A tyrosine stood near the start of the target's N-terminal strand, an aromatic side chain on a stretch of backbone available for pairing. The target was the [ribosomal protein bS18]-alanine N-acetyltransferase of Vagococcus vulneris, and the binder was a 75-residue minibinder. All structures and binding outcomes here were computer predictions, not measurements.

Target sequence: MTMYQLIEPTSVTNELTVTLYKLSQAAFDFGSPWTEQQFADALANSNNRTLIICDDQSQNTLAYCTIQVVLDEAELLAIAVSPEQQGKNTGKRIWYEMKKLLRTEGCHKCFLEVRESNQIARSFYETLGFERIGTRKKYYHFPTESAILMAISL

Starting binder: GEILPPEEAKKVARQRIEKAARVHNVDPKSLKWEEKVTEDKVYLWGITDLISFLVTYNLKTGGAITTILIPEDYQ

The predicted pose of the binder on its target:
């Protein structure tokens, strides 16, 4: 039976921030969208929830997901999957675990923003059950680009 | 934050494991408890045949981590 570790940190450590940063460096074409300090700030924010999946045997970090909760709604801030997990269900697995956590906390909906041009991420979110609900023009910068707004009922 | 003494850290760790158990539809009464206290850390396990829960509390920093061991095919 193959096992994975689901990790819910309750405090910020330097080791944790470096781990998430390194995974993001590997997972995205242009490197991590967040600095190490931004990961530390996100982990320290009491409105945020972070889940991490590690391989039980190798202890390698396979994925993380960070959500911000405000009242009964959530916003997906970041999700990343190790390139070595390509073709596996690891992204769906960490989202499934996050949904369980959010439901227990009384959240009814989760929202996200994604660059209009990011077809891979948009398709991934659709496989998780997110639906497009709108567009925010000139939302992103460097370069300037619209955001697609998506939501899912929890 | 505030660093808890080992007995208080175990109480907090137990509460966290019971919450995580409910999130994963595990009856907290079914957990087999094991613990270990070292100079630096408190470990508390809640164990079942399928899912196991671990809280590691750092006695030097006051930080804690909850780790849940889950089968890949668990729903």
């Amino acid at each position: 039976m193959t096992m994975y570790q689901l990790i819910e940190p309750t405090s910020v450590t330097n080791e944790l921030t470096v781990t998430l940063y390194k995974l993001s460096q590997a997972a995205f074409d242009f490197g991590s969208p967040w600095t190490e300090q931004q990961f530390a700030d996100a982990l320290a924010n009491s409105n945020n929830r972070t889940l991490i999946i590690c391989d039980d045997q190798s202890q390698n970090t396979l994925a993380y997901c960070t959500i911000q909760v405000v009242l009964d709604e959530a916003e997906l801030l970041a999700i990343a999957v190790s390139p070595e997990q390509q073709g596996k269900n690891t992204g769906k697995r960490i989202w499934y675990e996050m949904k369980k956590l959010l439901r227990t906390e009384g959240c009814h909906k989760c929202f996200l923003e994604v660059r209009e041009s990011n077809q891979i991420a948009r398709s991934f979110y659709e496989t998780l059950g997110f639906e497009r609900i709108g567009t925010r023009k000139k939302y992103y910068h460097f370069p300037t680009e619209s955001a697609i707004l998506m939501a899912i009922s929890l | 934050g505030e660093i808890l003494p080992p007995e208080e850290a175990k109480k907090v760790a137990r509460q966290r494991i019971e919450k995580a158990a409910r999130v994963h539809n595990v009856d907290p009464k079914s957990l087999k408890w094991e613990e270990k206290v070292t100079e630096d850390k408190v470990y508390l396990w809640g164990i079942t045949d399928l899912i196991s829960f671990l809280v590691t509390y750092n006695l030097k920093t006051g930080g804690a981590i909850t780790t849940i061991l889950i089968p890949e095919d668990y729903q």

The binder's fourth strand ran antiparallel to the target's, with binder residues 64, 66, 68, 70 and 72 making backbone hydrogen bonds to target T10, E8, L6, Y4 and T2, respectively. The binder's first helix met the target helix bearing E97, K100 and T104. Each candidate was built on the incumbent, the best design so far.

## Candidate 1

The binder's mutations were K to Y at position 19, A to T at 64 and I to P at 68. K19 had grazed target E105, A64 had paired with T10, and I68 had paired with and packed against L6.

Scoring suggested far poorer binding, and no reliable pose emerged. Proline lacks the amide hydrogen that strand pairing uses, making it the likeliest culprit, though it was not tested alone.

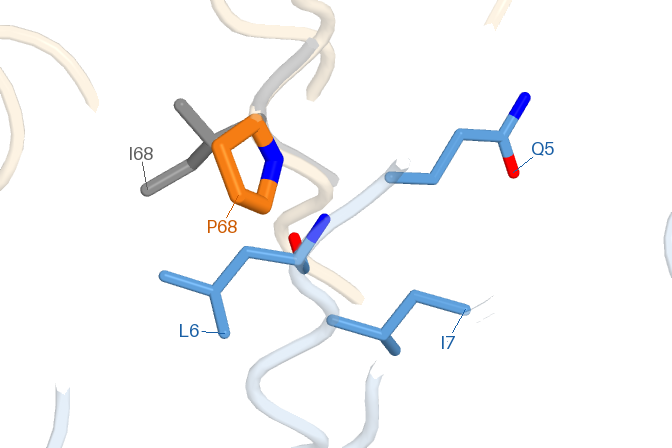
I to P at binder position 68, overlaid on the earlier pose near target Q5, L6 and I7, with the old side chain gray, the new one orange and target residues blue. These views use one predicted model apiece and draw its polar contacts as dashes; the text counts only contacts that most of the models share.

## Candidate 2

This candidate combined V to L at position 23, L to E at 69 and E to D at 72. V23 had rested against target K100 and T104, L69 against M3 and D56, and E72 against T2 and R93.

The variant was predicted to engage the target less strongly than the incumbent did. L23 lost K100, D72 stopped packing against R93, and E69 placed a negative charge beside target D56. Repulsion and lost packing plausibly outweighed a new hydrogen bond from binder H24 to target K100.

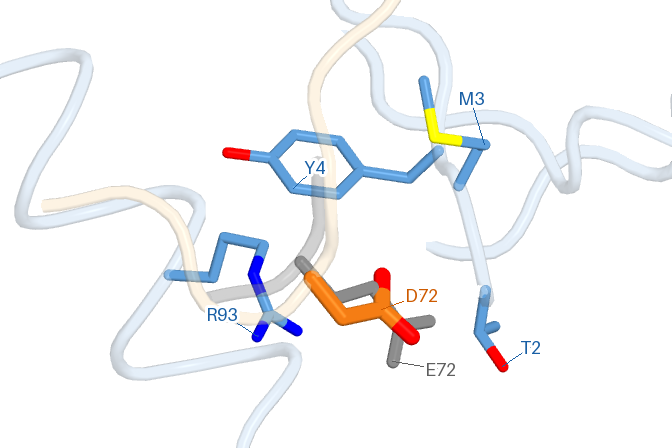
E to D at binder position 72, with target T2, M3, Y4 and R93.

## Candidate 3

Next came R to H at position 16, I to L at 70 and P to I at 71. R16 had touched target T10, I70 had lain against Y4 and L6, and P71 against M1 and M3.

Introduced into the incumbent, these produced a large predicted loss in binding. The model could not place the binder with confidence. Changing neighboring strand residues may have disturbed the pairing, but blame could not be divided.

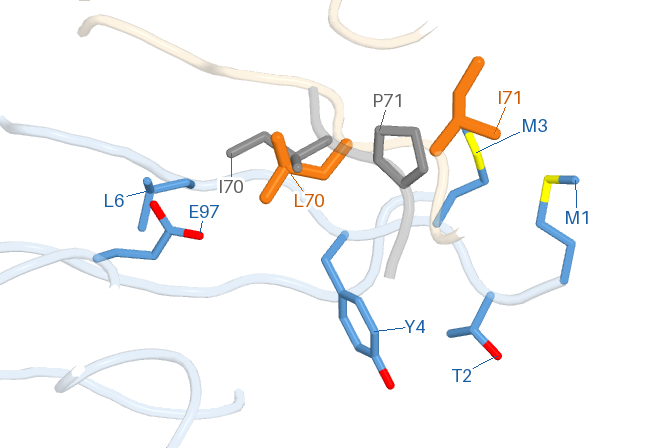
I to L at binder position 70 and P to I at 71, with target M1, T2, M3, Y4, L6 and E97.

## Candidate 4

The mutations were V to F at position 23 and T to K at 66. V23 had contacted target K100 and T104, while T66 had paired with E8.

With both in place, the binder was predicted to fall far below the incumbent, and its pose was uncertain. Phenylalanine may have crowded the target helix, or the strand may have missed threonine, whose branched side chain favors an extended backbone.

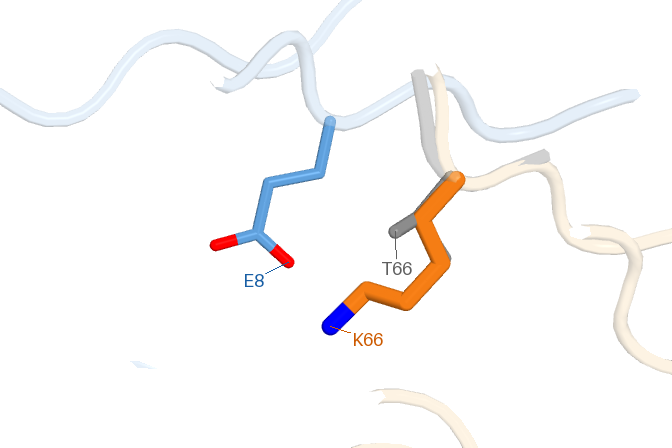
T to K at binder position 66, overlaid on the earlier pose beside target E8.

## Candidate 5

A single mutation, F to Y at position 53, altered the binder's third strand, where F53 had made no lasting target contact.

The change raised predicted affinity, and this candidate became the incumbent. Y53 made no lasting contact either. Elsewhere, binder V23 gained target L101 and binder Q75 gained a backbone hydrogen bond to K100, while binder E72 lost one to R93. The benefit was presumably indirect, perhaps a small shift in how the binder sat.

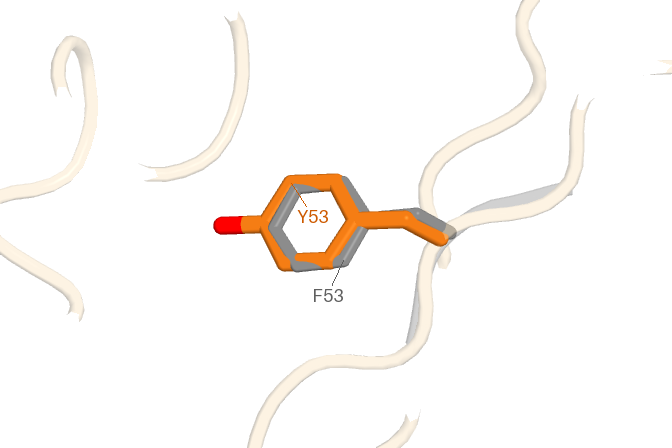
F to Y at binder position 53, with no target residue near enough to draw.

## Candidate 6

This candidate carried L to Q at position 50, I to V at 68 and P to F at 71. Loop residue L50 had brushed target M1 and M3, P71 had packed against both, and I68 against L6.

Scoring pointed to much weaker binding, with no dependable pose. Altering both residues beside the target's methionines may have spoiled that nonpolar patch, although no mutation was isolated.

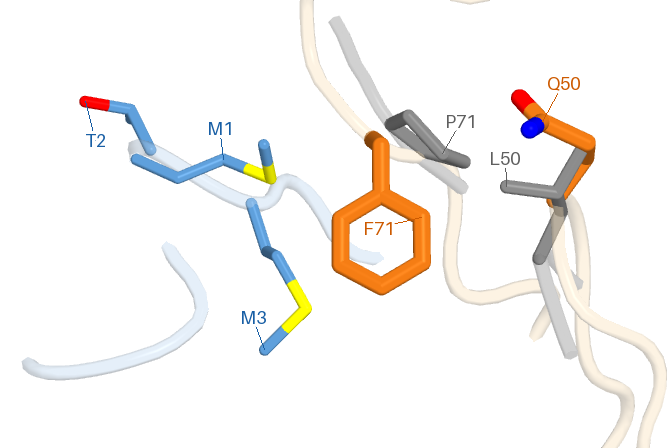
P to F at binder position 71 and L to Q at 50, with target M1, T2 and M3.

## Candidate 7

The mutations were N to D at position 58, I to T at 68 and Q to P at 75. N58 had no persistent target contact, I68 had paired with and packed against target L6, and Q75 had made a backbone hydrogen bond to K100.

The variant was predicted to engage the target more strongly than the incumbent did, and all three mutations were carried forward. T68 kept the pairing without the packing, P75 kept its bond, and D58 stayed off the interface. The contacts did not explain the gain, though proline may have stiffened the binder's tail.

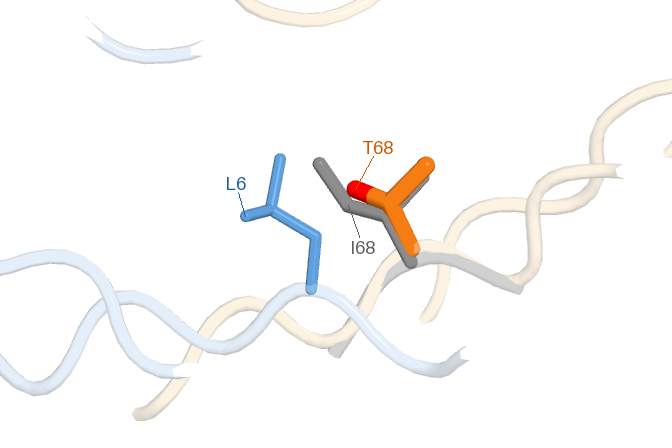
I to T at binder position 68, beside target L6.

## Candidate 8

Here I to L at position 70 accompanied E to D at 72. I70 had packed against target Y4 and L6, and E72 against T2, Y4 and R93.

Introduced into the incumbent, the pair produced a loss in predicted binding. L70 no longer reached L6, D72 exchanged packing on R93 for a backbone hydrogen bond, and binder L50 lost its contact with target M1. Thinner packing was a plausible cause, even though binder Y74 gained a backbone bond to R93.

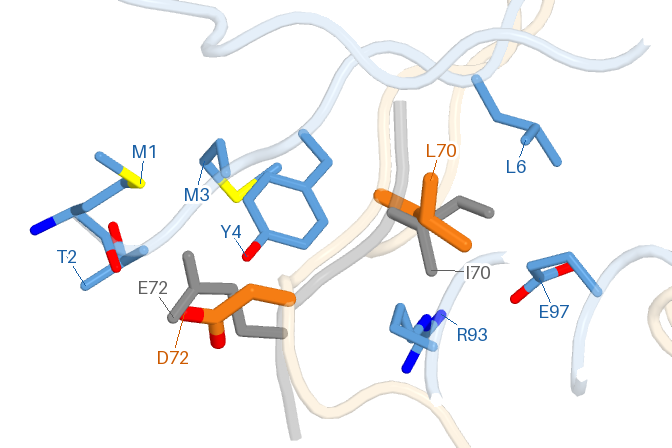
I to L at binder position 70 and E to D at 72, with target M1, T2, M3, Y4, L6, R93 and E97.

## Candidate 9

The only mutation was L to M at position 69, where leucine had lain against target M3 and D56.

With methionine in place, the binder appeared roughly to match the incumbent in predicted binding, and the incumbent stayed. M69 kept both contacts and added target Q5. Either uncharged, greasy side chain seemed adequate here.

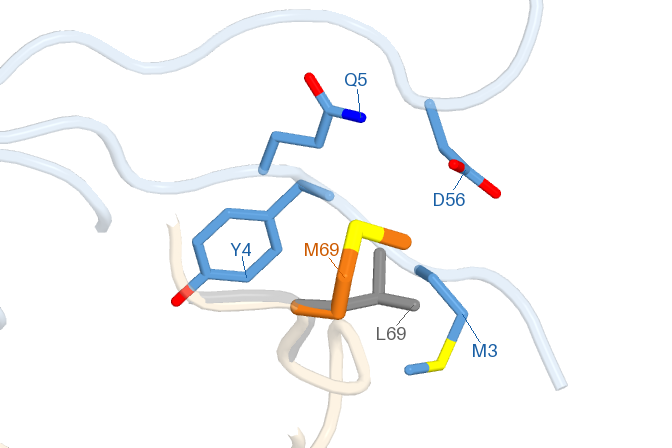
L to M at binder position 69, with target M3, Y4, Q5 and D56.

## Candidate 10

This candidate paired V to E at position 23 with I to M at 70. V23 had nestled against target K100, L101 and T104, and I70 against Y4 and L6.

Together they sharply lowered predicted affinity, leaving no trustworthy pose. Despite the nearby lysine, glutamate may have been costly to bury against L101, and methionine gave up isoleucine's strand-favoring branch.

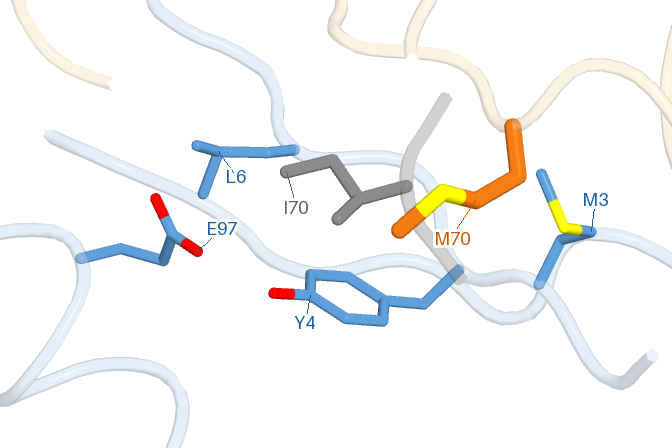
I to M at binder position 70, overlaid on the earlier pose with target M3, Y4, L6 and E97.

## Candidate 11

A to G at position 64 changed the residue whose backbone had hydrogen-bonded to target T10.

Scoring suggested essentially unchanged binding, so alanine was retained. G64 preserved the bonding, which implied that the methyl group contributed little.

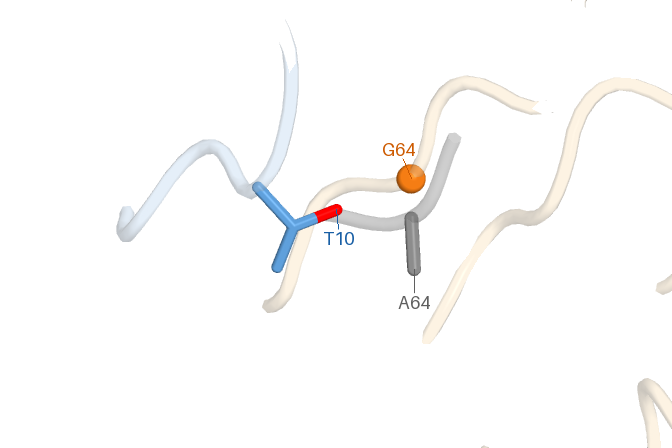
A to G at binder position 64, beside target T10.

## Candidate 12

The mutations were T to F at position 66 and T to M at 68. These threonines had paired through their backbones with target E8 and L6.

The variant was predicted to engage the target far less strongly than the incumbent did. Both new side chains packed against their partners, and binder R16 gained a salt bridge to target E8. Further along, however, binder L50, I70 and E72 lost packing against M1, Y4 and R93, respectively. Bulk in mid-strand may have unseated the far end.

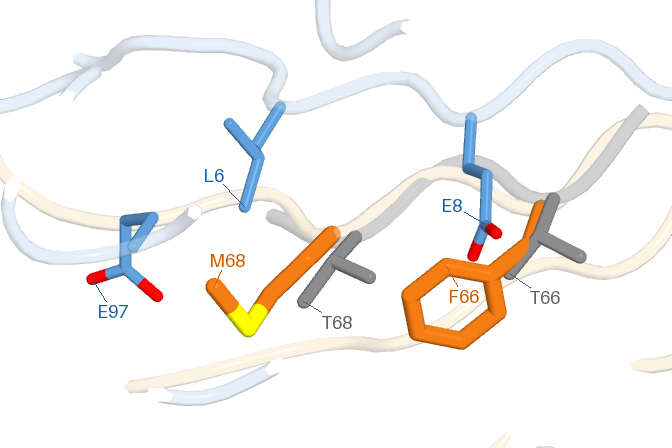
T to M at binder position 68 and T to F at 66, with target L6, E8 and E97.

## Candidate 13

This candidate combined T to N at position 66, L to F at 69 and I to Y at 70. T66 had paired with target E8, L69 had touched M3 and D56, and I70 had touched Y4 and L6.

Introduced into the incumbent, they caused a steep predicted loss in binding, and no convincing pose remained. Asparagine is a poor strand former, and the adjacent rings may not have fitted.

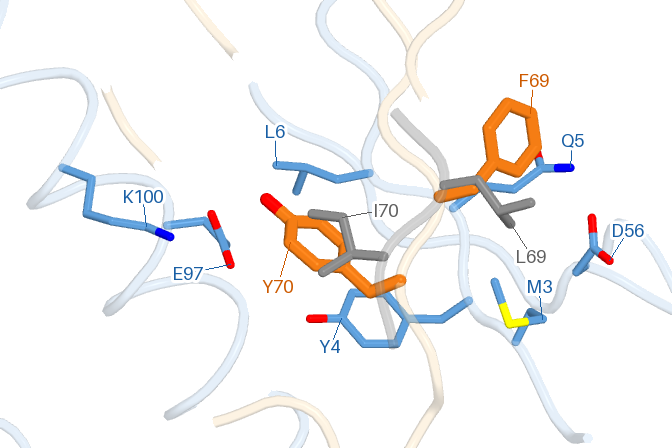
I to Y at binder position 70 and L to F at 69, with target M3, Y4, Q5, L6, D56, E97 and K100.

## Candidate 14

P to Q at position 71 was tested alone. The proline had packed against target M1 and M3.

With glutamine in place, the binder was expected to underperform the incumbent by a wide margin. Q71 still touched both methionines and binder E72 gained a salt bridge to target R93, but binder L50 lost M1. Proline's rigid ring probably held the strand's end in a shape that mere contact could not replace.

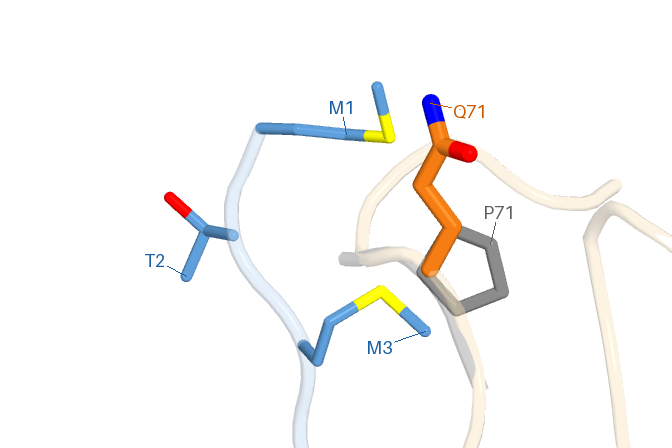
P to Q at binder position 71, with target M1, T2 and M3.

## Candidate 15

The mutations were K to H at position 19, V to E at 23 and P to V at 71. K19 had formed a salt bridge with target E105 in the incumbent, V23 had packed against K100, L101 and T104, and P71 against M1 and M3.

These greatly lowered computed affinity, and the binder found no clear pose. Losing the proline might have sufficed, given candidate 14, though the helix mutations could also have contributed.

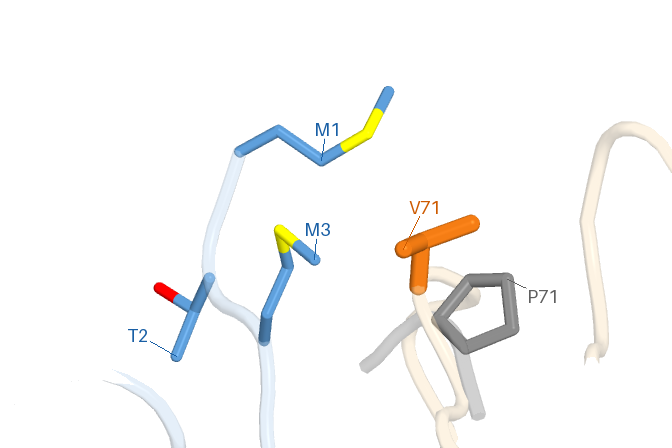
P to V at binder position 71, with target M1, T2 and M3.

## Candidate 16

This candidate carried I to V at position 65 and E to F at 72. I65 had only skimmed target I7, E8 and P9, while E72 had paired with T2 and packed against T2, Y4 and R93.

Scoring suggested better binding, and both mutations were kept. V65 settled against target P9. F72 retained the old contacts, reached N89 and T90 and, like binder Y74, gained a backbone hydrogen bond to R93. An aromatic ring plausibly filled the space between Y4 and the target helix better than glutamate, but credit belonged to the pair.

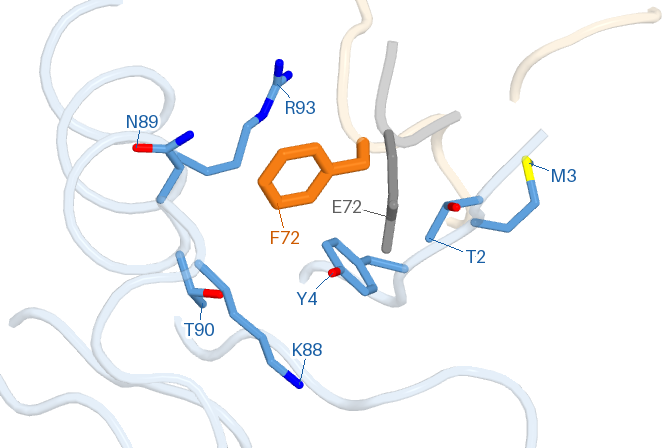
E to F at binder position 72, with target T2, M3, Y4, K88, N89, T90 and R93.

## What the target wanted

The best design was candidate 16, which carried Y53, D58, V65, T68, F72 and P75. It was predicted to bind far better than the start, with a confidently modelled interface.

Final binder: GEILPPEEAKKVARQRIEKAARVHNVDPKSLKWEEKVTEDKVYLWGITDLISYLVTYDLKTGGAVTTTLIPFDYP

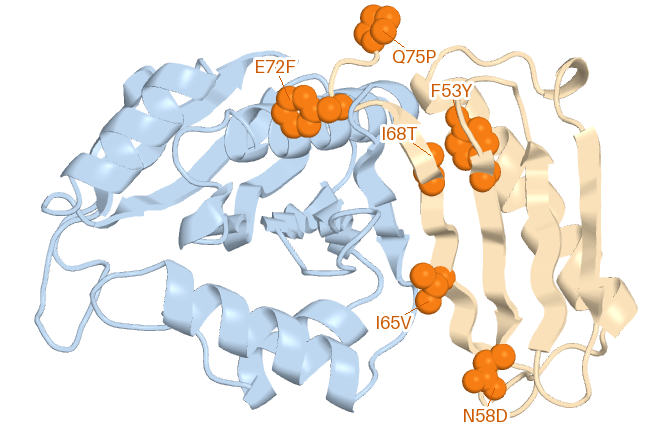
The final complex, with the target pale blue, the binder pale orange and side chains differing from the start as orange spheres.

The predictions favored an unbroken strand from binder position 64 to 72, paired with target T10 through T2. Along it they favored compact, branched side chains: valine at 65, threonine at 66 and 68, and isoleucine at 70. Position 64 accepted alanine or glycine, and 69 accepted leucine or methionine against target M3. Proline at 71 had the clearest support, since even its lone replacement fared badly. The best design followed it with phenylalanine against target Y4, N89, T90 and R93.

Off the strand, the predictions favored tyrosine at binder position 53 and keeping valine at 23 against target K100, L101 and T104, with binder H24 hydrogen-bonded to target E97. On evidence from combined mutations, they disfavored proline or bulk in mid-strand, a large or charged residue at 23, aspartate at 72 and a negative charge facing target D56.